The target was a pyridoxamine 5'-phosphate oxidase family protein from Thermoprotei, possibly a single domain of it. The binder was a nanobody of 118 residues, numbered here sequentially along the chain rather than by an antibody scheme.

Target sequence: MLPKEWMDYFFYQRINVIRKLCMDGRPPRNFLVEFTRTTPAVITDGPRGLSGSIKMVGFVPRREFIEELADKAYRYAYVERPGNDMKSIACTLLREFYRMDLIDPMLIGGLEMGFKHSWENIKATGKATVLFYTPPETSFEVRTVVEIHDEDSDPYKKYLNSIHDLFHWEGKKSDYPAYVFKIVEIYNNSATRDGFGRKIYP

Starting nanobody: QVQLQESGGGLVQAGGSLRLSCAASGTTFRIYKMGWYRQAPGKEREFVATITDDGITDYADSVKGRFTISRDNAKNTVYLQMNSLKPEDTAVYYCAVKIRLIFFFSYWGQGTQVTVSS

Structure prediction before any mutation:
Amino acid sequence: MLPKEWMDYFFYQRINVIRKLCMDGRPPRNFLVEFTRTTPAVITDGPRGLSGSIKMVGFVPRREFIEELADKAYRYAYVERPGNDMKSIACTLLREFYRMDLIDPMLIGGLEMGFKHSWENIKATGKATVLFYTPPETSFEVRTVVEIHDEDSDPYKKYLNSIHDLFHWEGKKSDYPAYVFKIVEIYNNSATRDGFGRKIYP
Amino acid sequence: QVQLQESGGGLVQAGGSLRLSCAASGTTFRIYKMGWYRQAPGKEREFVATITDDGITDYADSVKGRFTISRDNAKNTVYLQMNSLKPEDTAVYYCAVKIRLIFFFSYWGQGTQVTVSS
Repeated sequence: MLPKEWMDYFFYQRINVIRKLCMDGRPPRNFLVEFTRTTPAVITDGPRGLSGSIKMVGFVPRREFIEELADKAYRYAYVERPGNDMKSIACTLLREFYRMDLIDPMLIGGLEMGFKHSWENIKATGKATVLFYTPPETSFEVRTVVEIHDEDSDPYKKYLNSIHDLFHWEGKKSDYPAYVFKIVEIYNNSATRDGFGRKIYP
Repeated sequence: QVQLQESGGGLVQAGGSLRLSCAASGTTFRIYKMGWYRQAPGKEREFVATITDDGITDYADSVKGRFTISRDNAKNTVYLQMNSLKPEDTAVYYCAVKIRLIFFFSYWGQGTQVTVSS
């Protein structure tokens, strides 16, 4: 069972932003602050040395649902789009994908869009620290082992690229290698009574 | 809220030409990339062409040499000149724009029908 403070930060508060997009059709006033939960620093060490890069991250379906949800995400992104507006897309994400019974809480998903230092280090070591910061005081350090999913038929690759293209147009159909960051340890690095580098998982 | 207004679709005979337009409004942020996608019924939405704010273009192989994308940055408007049209170009054509904030955010138009008859 992952700690409540982490579950609230990464899963529930992010789902709540999408809920507001669905209800209102526009982002909340503090969207840029809320968006920081989606854009952590990914820290790696390896052949390219100690390096950091900002990457967009998201949810990963549970293994028992990944093939079904990858097919569904692909259909919504490229064949039967729910609409072209933020409200329709956000409502579809909530209804079909962003439910805790479908999401694997031990996994963080991402795409490799840069192919630079992080890419080379992760290929060599299979490890990354994902460092979150949300102003004014909240920070989580998540230490992970990383799977790279880059086979054409891989449902994690298909899912993560399709969800990306459903909400974030890149010009062409995305086909990036997908990262599955598997959570090993969590530290609450927040400048709060319950933080200051305290290990909260395991 | 970004709004996209497509125009210029219609019915045309094979070998003919059409010019699509899409005007973007409702943002003070710089529009980094503008472009066109198309979708025929029951098929996947297909990339057609894009153009960046500094004029770098990209085209799907199926339209290279026949289609030309351009933009007017002052009007936040993108154009697609479609020449030598074929029946397989028949589709709904969607305008899309990418706005740079911290990361890229994308917005889509409602689409305009292009029908190319034999």

The site on the target combined helical residues, including Leu32, Phe35, Tyr74 and Tyr78, with loop residues such as Arg81, Asn84 and the stretch from His168 to Lys173. All structures and binding outcomes described here were computed, and none was measured. Each candidate was made from, and compared with, the best design so far, called the parent sequence.

## Candidate 1: Gly35Ser/Asp58Gly

With Gly35Ser/Asp58Gly in place, the binder was predicted to fall far short of the parent sequence. In the binder, Gly35 of CDR1 had grazed target Trp169, and Asp58 of CDR2 had formed a salt bridge with target Lys172. The candidate could not be placed reliably on the target. Crowding near the tryptophan and loss of the charge pair were both possible causes.

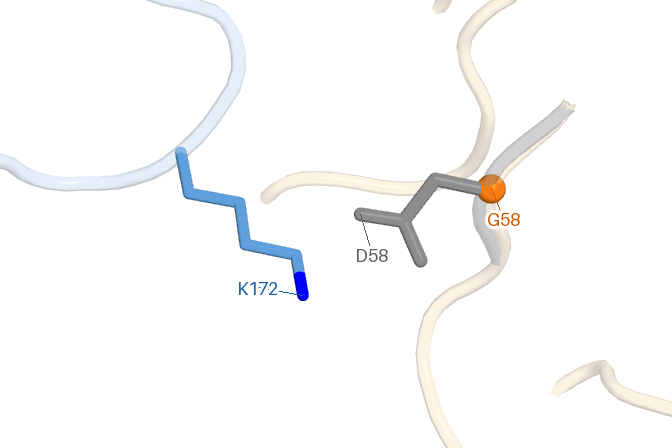
Asp58Gly near target Lys172, with the variant laid onto the earlier pose, the old side chain gray, the new one orange and target residues blue. Here and below, any dashes link polar atoms that lie close in one sampled model; a bond that most other predictions lack is treated as absent in the text.

## Candidate 2: Asp58Gly

With Asp58Gly alone, the modelled complex seemed more loosely bound, and its pose was uncertain. Glycine has no carboxylate to offer target Lys172, so the missing salt bridge was the likely cost. The milder decline suggested that Gly35Ser had added a penalty of its own in the first candidate.

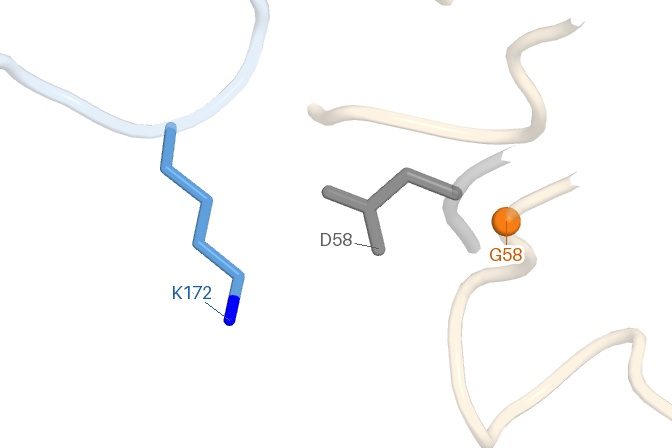
Asp58Gly beside target Lys172.

## Candidate 3: Lys33Asp/Phe104Leu

Lys33Asp/Phe104Leu yielded a binder predicted to grip far less firmly than the parent sequence. Its Lys33 in CDR1 had lightly touched target Trp169 and Glu170, while Phe104 in CDR3 had just reached target His168. No dependable pose emerged. An aspartate near Glu170 could have been repelled, but neither swap was tested alone.

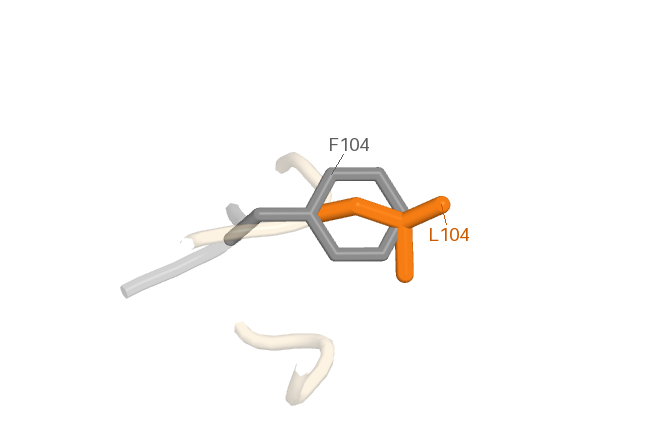
Phe104Leu, with no target residue close enough to be drawn.

## Candidate 4: Asp58Tyr/Phe105Met

The computed affinity conferred by Asp58Tyr/Phe105Met trailed that of the parent sequence. Binder Phe105, in CDR3, had rested against target Phe31, Phe35 and His168. Methionine replaced its ring with a flexible chain, while tyrosine removed the charge that had faced target Lys172. With the pose unresolved, the two effects could not be separated.

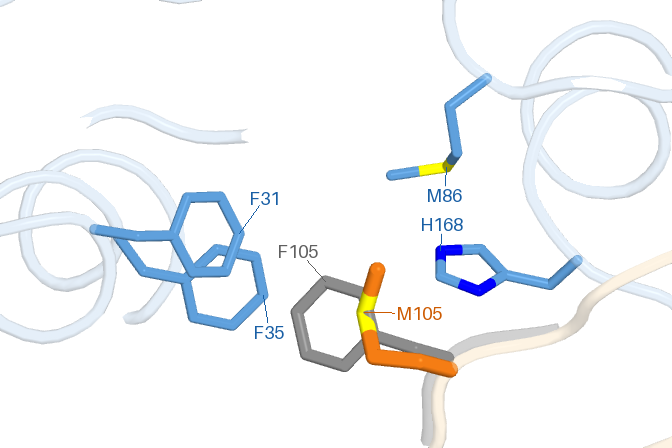
Phe105Met with target Phe31, Phe35, Met86 and His168.

## Candidate 5: Asp58Leu/Tyr107Trp

When Asp58Leu/Tyr107Trp was assessed, the binder underperformed the parent sequence in the prediction. Leucine could not form a salt bridge with target Lys172, and tryptophan enlarged a CDR3 ring that had lain against target Met86. The new contacts could not be established, although the decline fitted the earlier losses of binder Asp58.

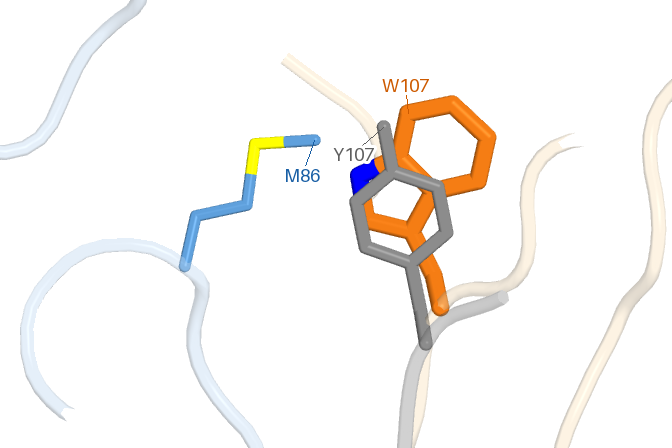
Tyr107Trp beside target Met86.

## Candidate 6: Ser106Val

With Ser106Val in place, the binder appeared weaker than the parent sequence in the model. Its Ser106, in CDR3, had nestled against target His168 and Trp169 and hydrogen-bonded to the Trp169 backbone. Valine lacks a hydroxyl and branches close to the main chain, so it probably suited this tight, polar spot poorly. Its pose remained in doubt.

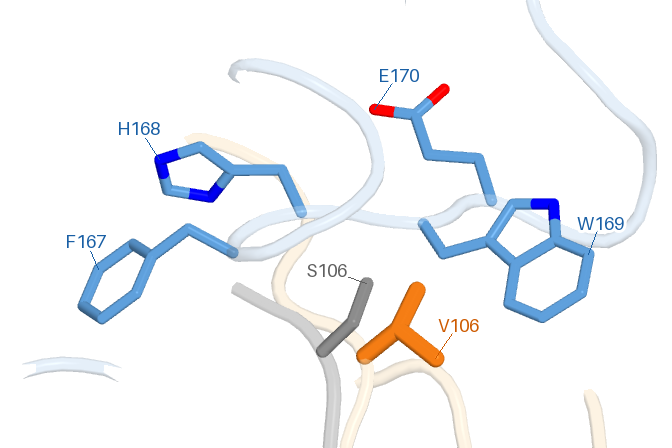
Ser106Val with target Phe167, His168, Trp169 and Glu170.

## Candidate 7: Tyr107Phe

With Tyr107Phe, the predicted complex seemed less tightly bound and had no well-defined arrangement. The swap removed only a hydroxyl from the binder ring that had contacted target Met86. No hydrogen bond to the target had been seen there, so the contacts did not explain the decline. The starting nanobody remained the parent sequence.

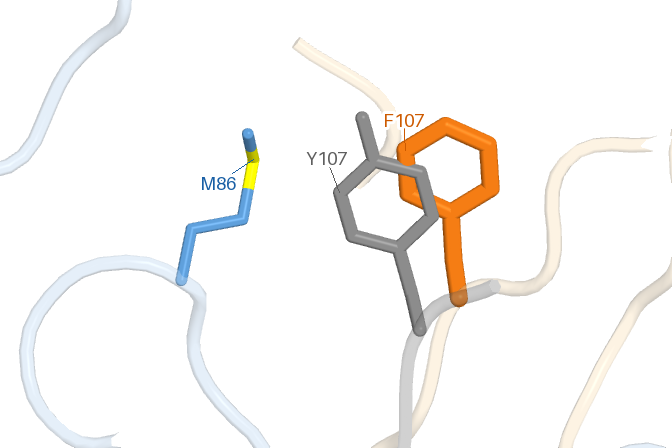
Tyr107Phe beside target Met86.

## Candidate 8: Ile56Thr/Leu101Phe

Ile56Thr/Leu101Phe yielded a binder expected to grip the target more firmly than the parent sequence. Neither binder position, 56 in CDR2 or 101 in CDR3, touched the target consistently before or after the change. An indirect effect on loop shape was conceivable, but the contacts offered no explanation and neither swap could claim the credit. Both were carried into the new parent sequence.

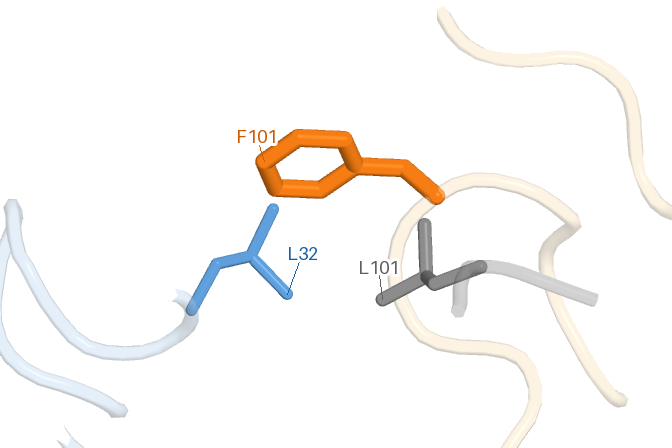
Leu101Phe near target Leu32.

## Candidate 9: Phe105Met

The predicted affinity conferred by Phe105Met far exceeded that of the parent sequence. In this background, binder Phe105 had leaned on target Met86, whereas the methionine made no lasting contact. Elsewhere, binder Lys33 gained a hydrogen bond to the backbone of target Glu170, and binder Ser106 and Trp108 gained packing against target His168 and Phe167, respectively. Binder Tyr37 lost its hydrogen bond to the target Gly171 backbone, and binder Glu44 and Arg45 lost packing against target Tyr78 and Arg81, respectively.

Removing the rigid ring may have let neighboring residues settle closer to the target. The same swap had been part of the fourth candidate, where the loss of Asp58 or the different background could have masked a benefit. Phe105Met joined the parent sequence.

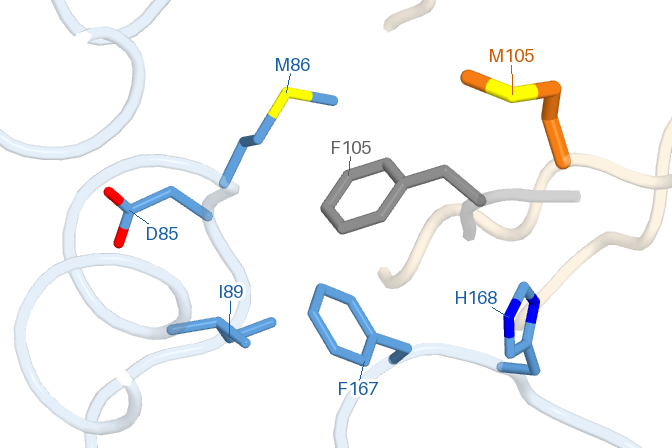
Phe105Met with target Asp85, Met86, Ile89, Phe167 and His168.

## Candidate 10: Met34Leu/Ala96Ser

On assessment of Met34Leu/Ala96Ser, the modelled binder greatly underperformed the parent sequence. Its Met34 in CDR1 had only brushed target Trp169, while Ala96, at the base of CDR3, had sat against that residue. The swaps changed both shape and polarity near one tryptophan, and with no reliable pose, either could have been responsible.

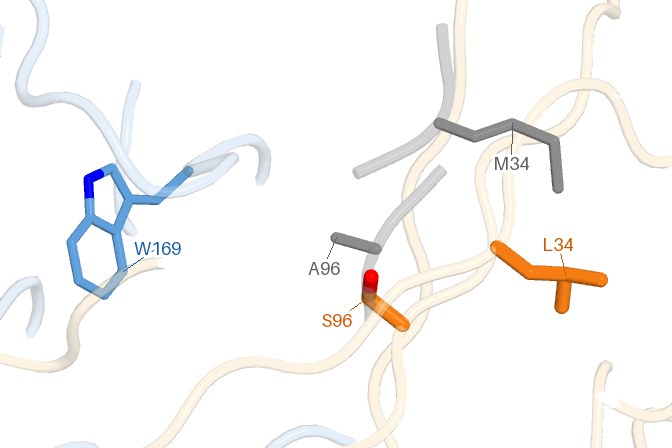
Ala96Ser and Met34Leu around target Trp169.

## Candidate 11: Met34Phe

With Met34Phe in place, the binder was predicted to lag far behind the parent sequence. Like methionine, the new ring made only glancing contact with target Trp169, but the surrounding interface shifted. Binder Tyr37 gained packing against target Trp169 and Gly171 and a hydrogen bond to the Gly171 backbone. Meanwhile, binder Asp58 lost its salt bridge with target Lys172, and binder Ser106 lost both its packing and its hydrogen bond with Trp169. The ring may have distorted the binding face, sacrificing contacts that mattered more than those gained.

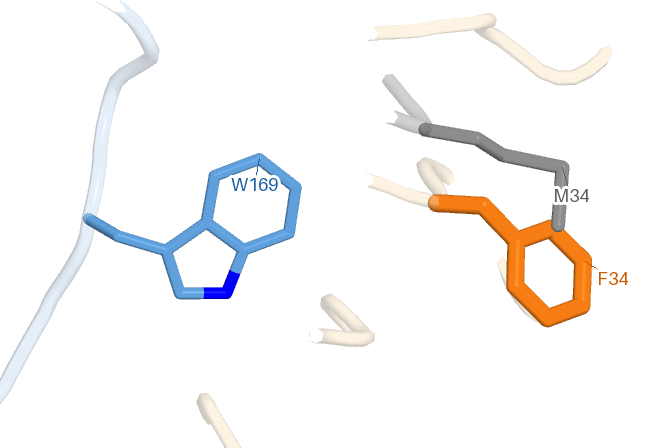
Met34Phe near target Trp169.

## Candidate 12: Ala96Ser

With Ala96Ser alone, the computed complex seemed much more loosely bound, and its pose was unsettled. One added hydroxyl was thus enough for a large decline, without Met34Leu. The binder's methyl group had probably fitted snugly against target Trp169, where a polar group would be costly to bury.

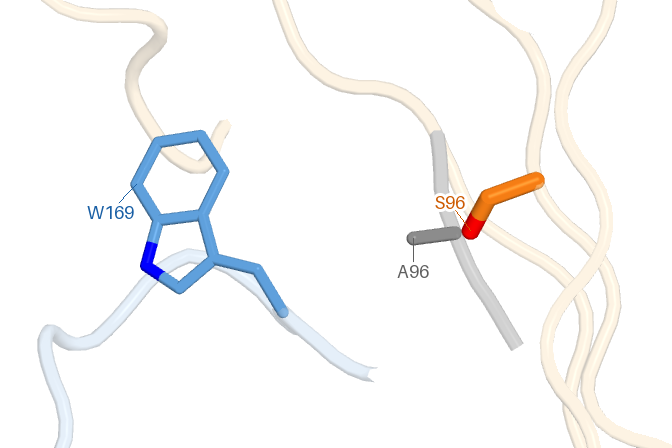
Ala96Ser against target Trp169.

## Candidate 13: Thr50Asn/Ala96Arg

Thr50Asn/Ala96Arg yielded a binder with a much weaker predicted grip than the parent sequence. Both Thr50 in CDR2 and Ala96 had pressed against target Trp169. Asparagine removed threonine's methyl group, and arginine put a long, charged chain in alanine's place. Either could have spoiled the fit, and no trustworthy pose was found to distinguish them.

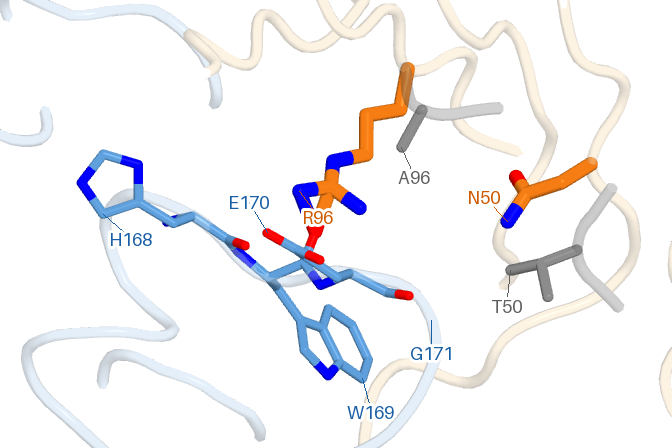
Ala96Arg and Thr50Asn with target His168, Trp169, Glu170 and Gly171.

## Candidate 14: Ser106Ile

The expected affinity conferred by Ser106Ile fell far below that of the parent sequence. Like valine, isoleucine had no hydroxyl for the backbone of target Trp169, and it brought still more bulk beside target His168. Although its placement was uncertain, both results pointed to a need for a small hydrogen-bonding side chain here.

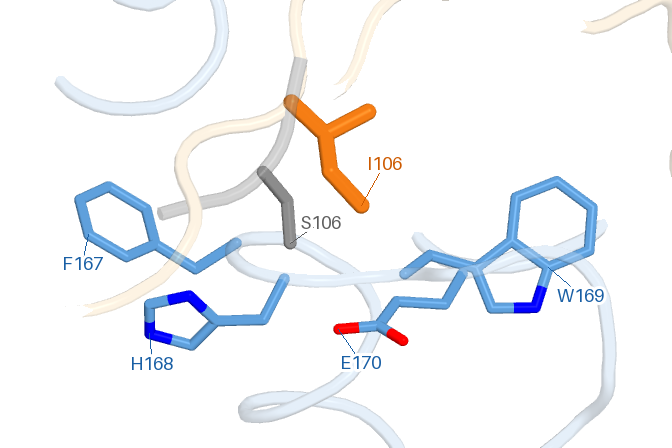
Ser106Ile with target Phe167, His168, Trp169 and Glu170.

## Candidate 15: Ala96Ile

When Ala96Ile was assessed, the binder performed far worse than the parent sequence in the model and could not be positioned with confidence. Isoleucine kept the site nonpolar but added three carbons next to target Trp169. Taken with the serine result, this suggested that both small size and nonpolar character mattered.

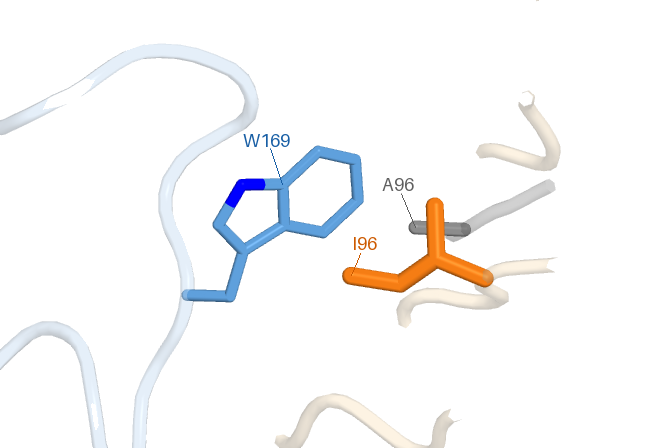
Ala96Ile against target Trp169.

## Candidate 16: Ala96Phe/Phe104Glu

With Ala96Phe/Phe104Glu in place, the binder's predicted hold was far weaker than that of the parent sequence. Binder Phe96 lay against target Glu170 and Gly171 instead of Trp169. Binder Glu104, replacing a ring that had skimmed target His168, came near the like charge of Glu170.

Binder Lys33 and Thr50 lost their packing on Trp169, and Lys33 lost its hydrogen bond to the Glu170 backbone. Binder Tyr37 and Arg45 picked up contact with Trp169, and Arg45 also with target Arg81. Displacement of the tryptophan and charge repulsion could each have contributed.

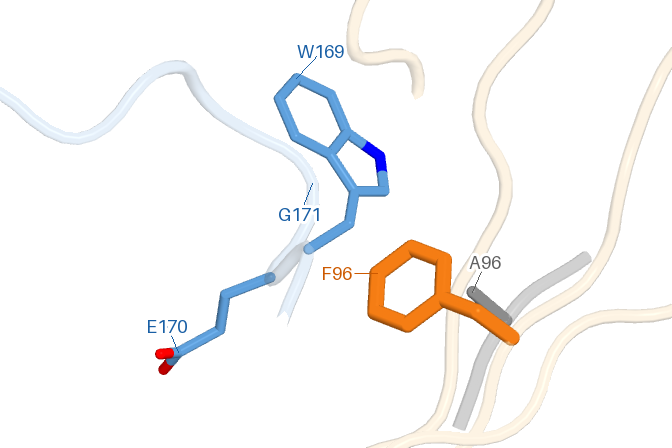
Ala96Phe with target Trp169, Glu170 and Gly171.

## What the predictions favored

The best design was the ninth candidate, carrying Ile56Thr/Leu101Phe/Phe105Met. It was predicted to bind far better than the starting nanobody, with a confidently modelled interface.

Final sequence: QVQLQESGGGLVQAGGSLRLSCAASGTTFRIYKMGWYRQAPGKEREFVATITDDGTTDYADSVKGRFTISRDNAKNTVYLQMNSLKPEDTAVYYCAVKIRFIFFMSYWGQGTQVTVSS

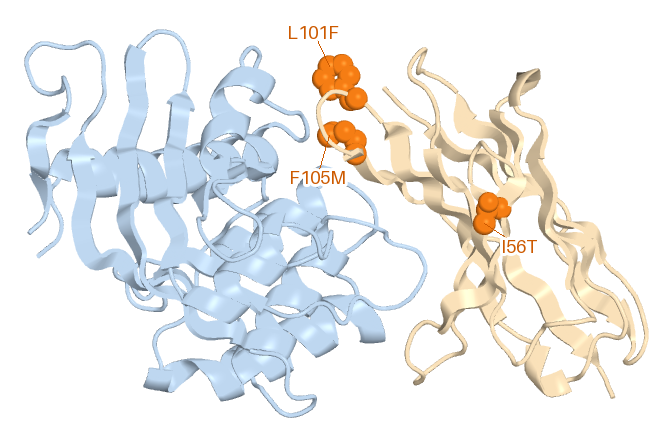
The final complex, with the target pale blue, the binder pale orange and side chains that differ from the start shown as orange spheres.

The interface centered on target Trp169, surrounded by binder Lys33, Thr50, Ala96, Ser106 and Trp108. Salt bridges joined binder Asp58 to target Lys172, binder Lys98 to target Glu170 and binder Glu44 to target Lys173. In CDR3, Phe101 now joined Ile102 against target Leu32, while Phe103 met target Phe35. Framework residues Gln39, Glu44, Arg45 and Gly109 hydrogen-bonded to target Val79, Tyr74, Tyr78 and Asn84, respectively, though these were never varied.

The predictions favored a binder with a tiny nonpolar side chain at 96, a small hydroxyl-bearing one at 106 and a negative charge at 58. They preferred methionine to an aromatic ring at 34 and, in the improved background, at 105, and tyrosine to phenylalanine at 107. Paired swaps hinted, less firmly, against acidic residues at 33 or 104, near target Glu170. Above all, the predictions favored leaving room for target Trp169 and avoiding added bulk or polarity at binder position 96.